# Mutations in a minibinder against ribosomal protein bS6

The target is small ribosomal subunit protein bS6 from a Chloroflexota bacterium: MSAYELMYIVKPDLDDQAVQQEIEKVGQLIQTNGGQVKKVTPWGKRRLAYTVKDNREGHYVVAEFDLDQEKVQEVERVLKISDSVFRHLLVRQDEGKS

The starting design is a 94-residue minibinder: MREKILKIFEKAKDMPILEAIDYVMNEIPDLADEFLAKAKSKEERRRLARFFDRLHMTAFLEMVLAKRAGAKRVEVKDFIKIIDEVFLPYKEYQ

Helices 2 and 3 of the binder lie across the target's strands and neighboring loops. The target offers a hydrophobic patch (M7, I9, W43, Y60, V62, L89), a loop stretch (L48, A49, Y50), basic residues (R46, R47, R56, R87) and acidic ones (E5, E64). All structures and effects on binding described here are computed, not measured.

Each design is compared with its parent, the best design up to that point.

## A49Y

What happens when a small alanine on binder helix 3 becomes tyrosine?

Prediction: The mutation is expected to hurt, and A49 stays. Both side chains rest against target Y50, so the large ring finds no new partner. It may be too bulky here, though the contacts do not establish that.

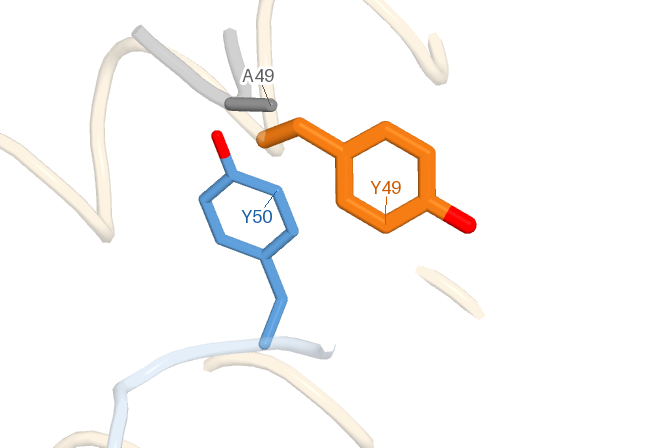
Binder mutation A49Y beside target Y50, with the old side chain in gray, the new in orange and the target in blue. Here and below, any dashes link polar atoms that lie close in one sampled model; a bond that most other predictions lack is treated as absent in the text.

## K67L

Does it matter if leucine replaces a lysine on helix 3?

Prediction: The model finds binding about as likely as before, so the parent stands. Either residue lies against target W43, which suggests that lysine contributes through its hydrocarbon stem and that its charge is dispensable.

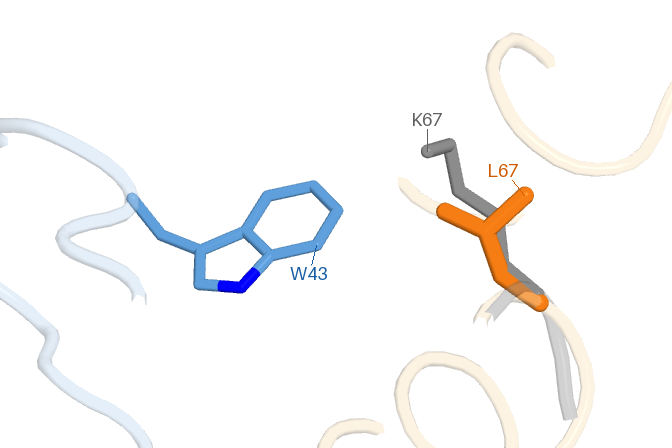
K67L with target W43.

## L65R

How does the design fare with arginine in place of a helix 3 leucine?

Prediction: It is more likely to bind, by the model, and becomes the parent. Leucine sets a nonpolar group against the target's acidic E5 and E64. Arginine keeps the contact with E5 and forms a salt bridge to it, probably a better match for this charged surface.

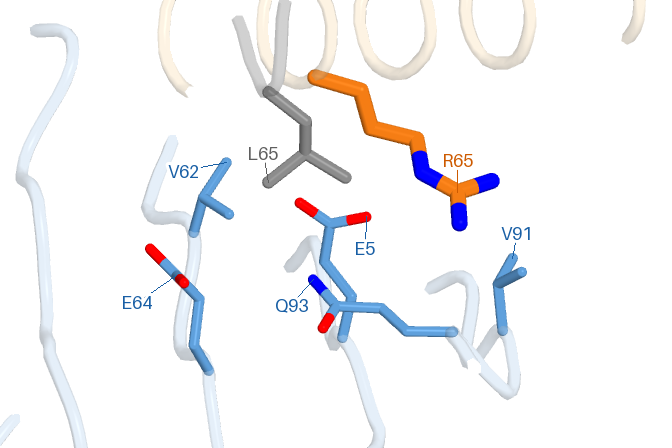
L65R among target E5, V62, E64, V91 and Q93.

## R68N

What follows from shortening a nearby arginine to a neutral asparagine?

Prediction: Little change in binding is expected, and R68 is retained. Salt bridges to target E5 and E64 give way to hydrogen bonds with target K39 and E64. One set of polar contacts may compensate for the other.

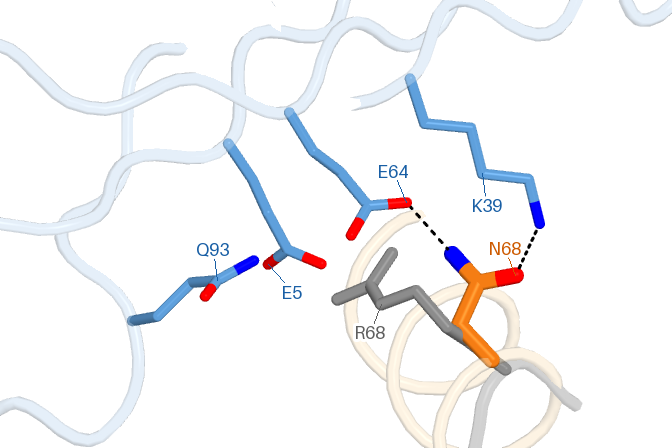
R68N with target E5, K39, E64 and Q93.

## A32T + D53E

What comes of pairing a threonine on helix 2 with a longer acid on helix 3?

Prediction: Together they are expected to help, and both carry forward. Binder T32 settles against target A49, which alanine only grazes. Binder E53 preserves aspartate's contact with target Y50 and its salt bridge to target R87, and now also lies along R87, while binder M57 loses touch with that arginine. A closer fit may explain the gain, but neither mutation can be credited alone.

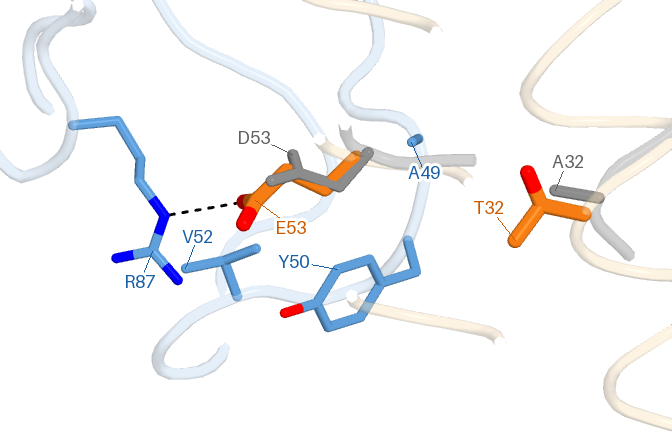
A32T + D53E with target A49, Y50, V52 and R87.

## D33N

Does swapping a helix 2 acid for its amide change anything?

Prediction: The modelled effect is neutral, leaving the parent in place. Although binder D33 pairs with target R56 in the starting design, in this parent it merely brushes target R47, as does asparagine. Its charge seems to matter little.

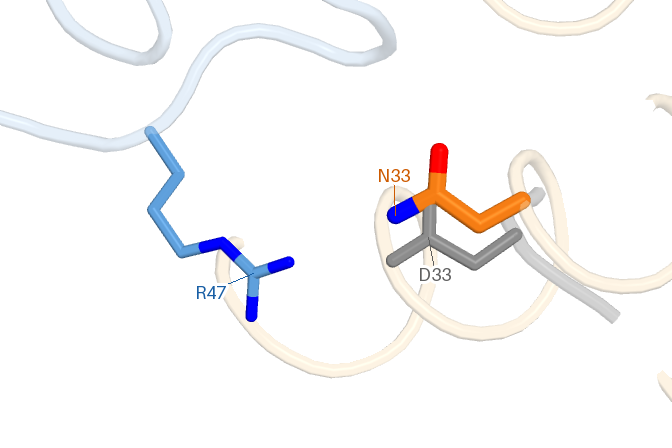
D33N near target R47.

## E53P

What does proline do at binder position 53?

Prediction: It makes binding less likely, by the model, so E53 remains. Proline still meets target Y50 but gives up the salt bridge and packing with target R87. It also lacks the backbone NH that a helix uses for hydrogen bonding. Either cost could outweigh the contacts that appear elsewhere, such as binder L36 against target Y50.

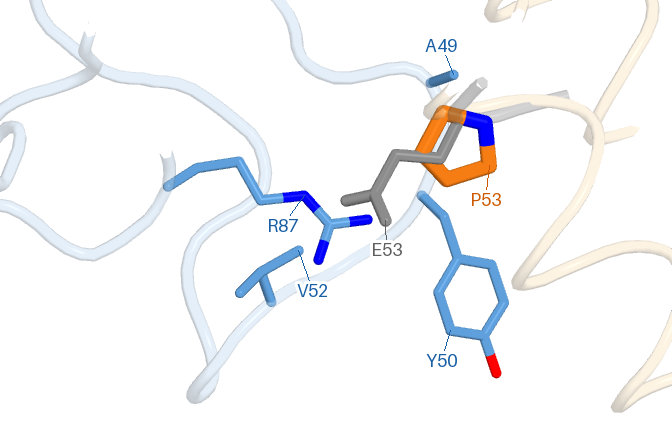
E53P with target A49, Y50, V52 and R87.

## H56A

What is the effect of trimming a helix 3 histidine to alanine?

Prediction: This is expected to hurt and is not kept. Histidine nestles against target L48 and A49 and hydrogen-bonds to the latter's backbone. Alanine scarcely reaches target A49, so the binder apparently loses a hold on the loop.

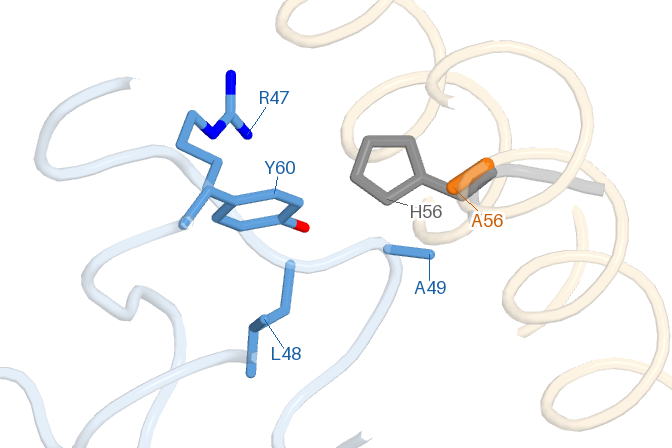
H56A with target R47, L48, A49 and Y60.

## F60M + V64W

Suppose helix 3 loses an aromatic ring at position 60 and gains one at 64. What results?

Prediction: By the model, the design is less likely to bind, and neither mutation is adopted. Binder M60 reaches target M7 and W43 but misses target Y60 and V62, which phenylalanine also covers. Binder W64 stays on target W43 while trading target V62 for T41, and binder L18 and I21 come away from W43. Poorer coverage of the hydrophobic patch is a plausible cause, with each mutation's share unknown.

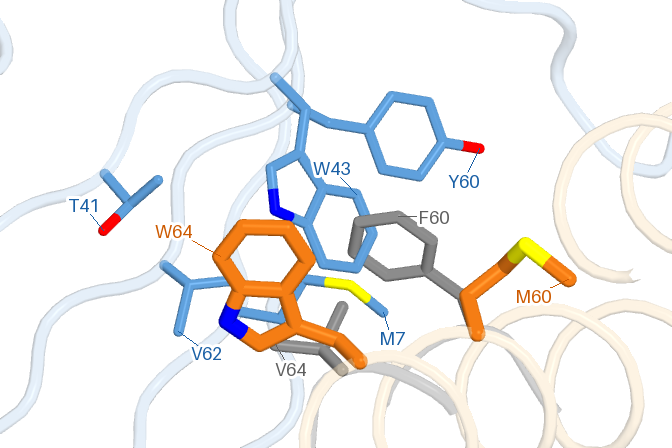
F60M + V64W with target M7, T41, W43, Y60 and V62.

## R68V

How does a short nonpolar residue compare with arginine at binder position 68?

Prediction: The two are about equally likely to support binding, by the model, and the parent is unchanged. Valine forfeits the salt bridges to target E5 and E64 and only skims E64. As with asparagine, this suggests that the bridges add little, perhaps because water competes for the charges.

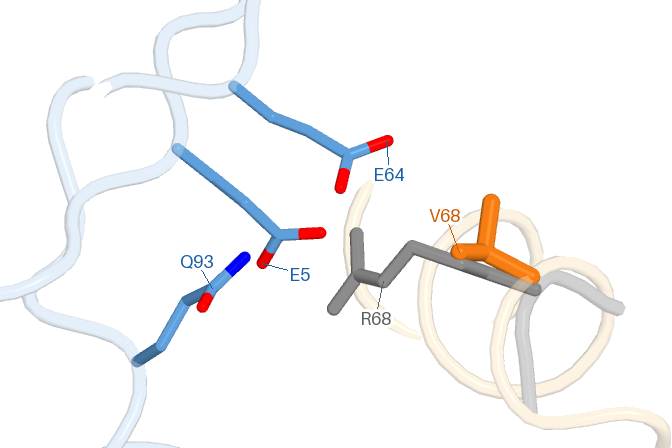
R68V with target E5, E64 and Q93.

## M57F

What if a flexible methionine on helix 3 becomes phenylalanine?

Prediction: The mutation is expected to help, and this design is the new parent. Methionine contacts target M7, H88 and L89, whereas the ring sits on target M7, I9 and Y60, where it probably fills the hydrophobic surface better. Neighbors adjust too: binder H56 gains a hydrogen bond to the backbone of target R47, and binder L61 exchanges target V91 for M7.

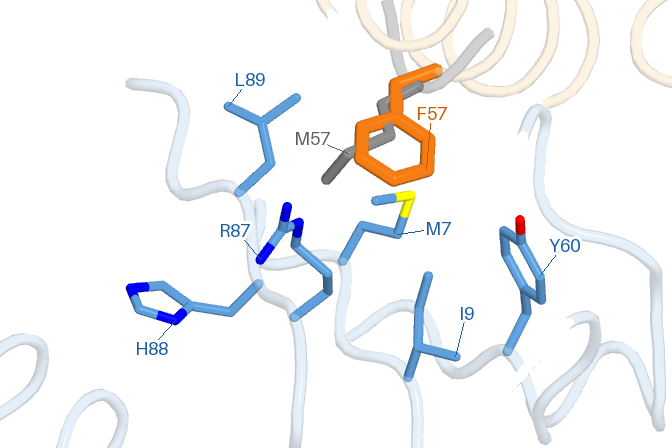
M57F among target M7, I9, Y60, H88 and L89.

## T32F

How does phenylalanine fare at position 32 on helix 2?

Prediction: It is expected neither to help nor to hurt, so T32 stays. Contact moves from target A49 to Y50. Binder P29 gains a backbone hydrogen bond with target R56, while binder H56 loses its bond to target R47. These exchanges may roughly cancel.

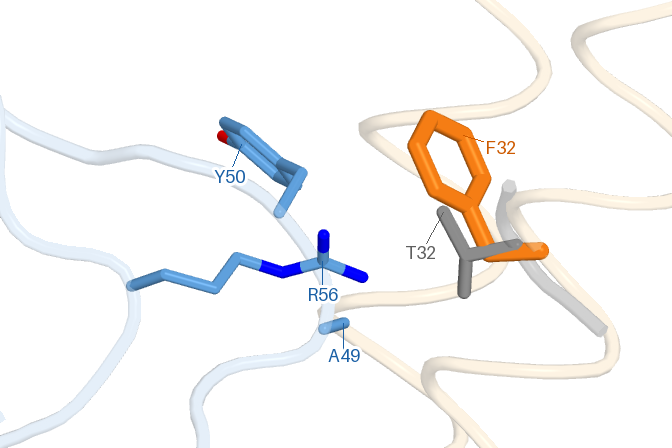
T32F with target A49, Y50 and R56.

## F57Y

Does adding a hydroxyl to the ring at binder position 57 make a difference?

Prediction: The computed likelihood of binding holds about level, and F57 is kept. Tyrosine covers the same target residues, M7, I9 and Y60, suggesting that the aromatic ring is the useful feature.

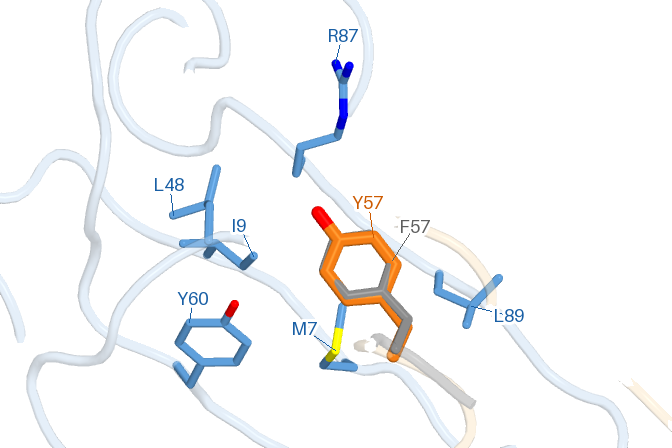
F57Y with target M7, I9, Y60 and their neighbors.

## P29I

What happens when isoleucine replaces the proline in helix 2?

Prediction: Binding becomes far less likely, by the model, and P29 stays. Proline fits against target R47, L48 and A49, while isoleucine misses A49. Binder N26 also loses its backbone hydrogen bond with target R47, and binder M25 leaves target R46 and Y60. Although proline often disrupts helices, here it may shape the helix to follow the target.

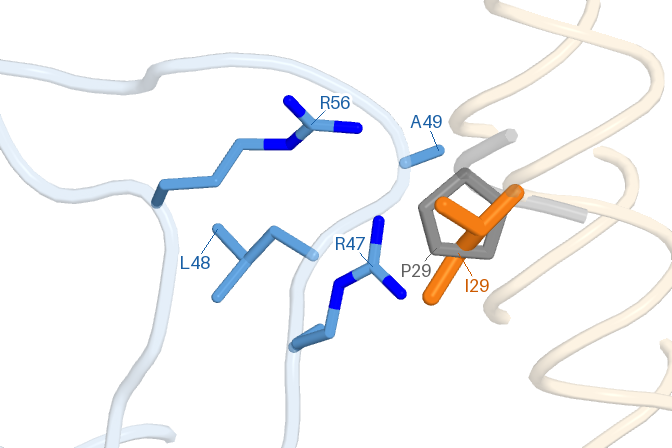
P29I with target R47, L48, A49 and R56.

## H56D

How does aspartate compare with histidine at binder position 56?

Prediction: It is expected to hurt badly and is set aside. Aspartate hydrogen-bonds to target Y60 and the backbone of target A49, but lacks histidine's contact with target L48 and its bond to the R47 backbone. Binder M25 and F57 also part from target Y60. Hydrogen bonding alone seems insufficient, and a negative charge may be costly to bury here.

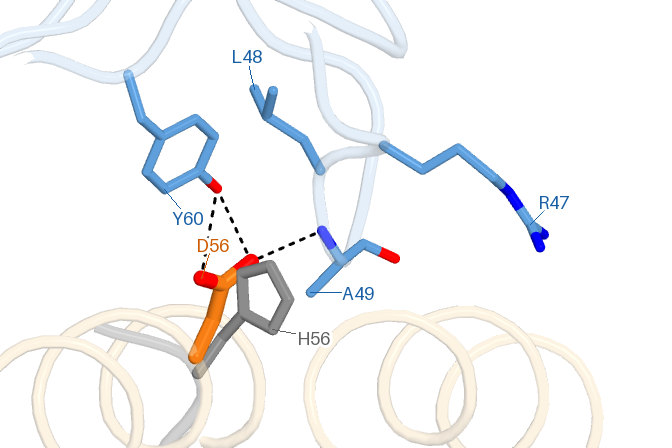
H56D with target R47, L48, A49 and Y60.

## D30Q + F60M

What is the combined effect of glutamine at position 30 on helix 2 and methionine at 60 on helix 3?

Prediction: The model makes this design much less likely to bind, so the parent stands. Binder Q30 loses the salt bridge to target R47, although binder D33 picks one up, and binder N26 and H56 lose their hydrogen bonds with that residue. Methionine again misses target Y60 and V62. Both the polar and the hydrophobic losses could contribute.

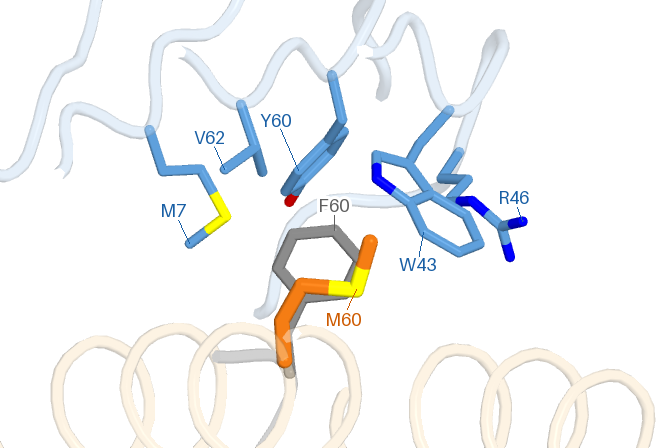
F60M with target M7, W43, R46, Y60 and V62.

## T32L + V64W

What do larger hydrophobic residues at binder positions 32 and 64 do together?

Prediction: The pair is expected to hurt greatly, and neither carries forward. Binder L32 touches target Y50 as well as A49, and binder W64 spreads from target W43 onto E5, V62 and E64. Binder M25 and H56 lose contacts with target R46 and R47, respectively, but the neutral T32F shares those losses, so the contacts do not readily explain the drop. Crowding by tryptophan is possible, though V64W is never tested alone.

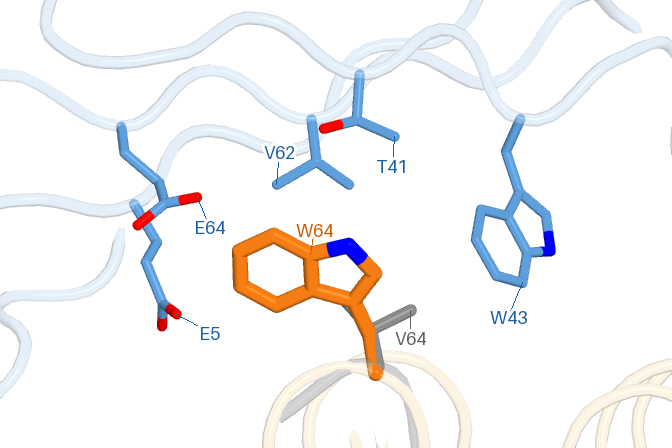
V64W among target E5, T41, W43, V62 and E64.

## The resulting design: A32T + D53E + M57F + L65R

The best design overall is the parent established by M57F: MREKILKIFEKAKDMPILEAIDYVMNEIPDLTDEFLAKAKSKEERRRLARFFERLHFTAFLEMVRAKRAGAKRVEVKDFIKIIDEVFLPYKEYQ

By the model, it is far more likely to bind than the starting design, and its interface is predicted with confidence.

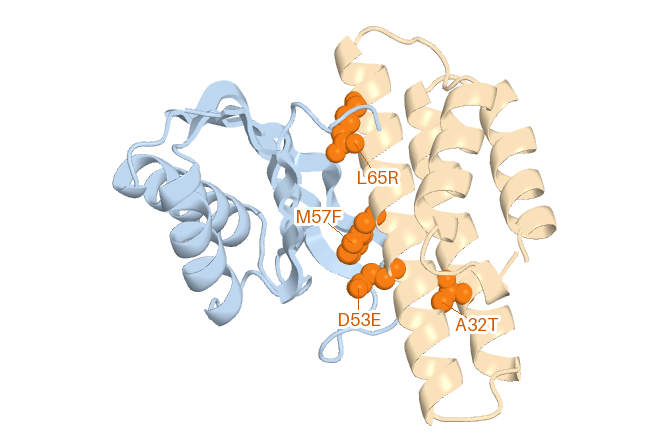
The whole complex, with the target in pale blue, the binder in pale orange and the side chains of A32T, D53E, M57F and L65R as orange spheres.

## What this target wants from a binder

The predictions favor aromatic rings over the target's hydrophobic strands: phenylalanine or tyrosine at binder position 57, against target M7, I9 and Y60, with binder F60 alongside. Binder L18, I21, V64 and K67 gather around target W43. Along target R47 to A49, the preferred binder residues are P29 and H56, apparently for proline's shape and histidine's combination of packing and hydrogen bonding.

Around this core, the favored design matches charges. Binder R65 pairs with target E5, and binder D22 and D30 with target R46 and R47. Binder E53, favored in combination with T32, pairs with target R87. Not every charge counts, since binder positions 33, 67 and 68 tolerate the neutral replacements tried.

The predictions argue against isoleucine at binder position 29, tyrosine at 49, proline at 53, and alanine or aspartate at 56. They also disfavor every design containing F60M, V64W, D30Q or T32L, although that evidence comes only from paired mutations.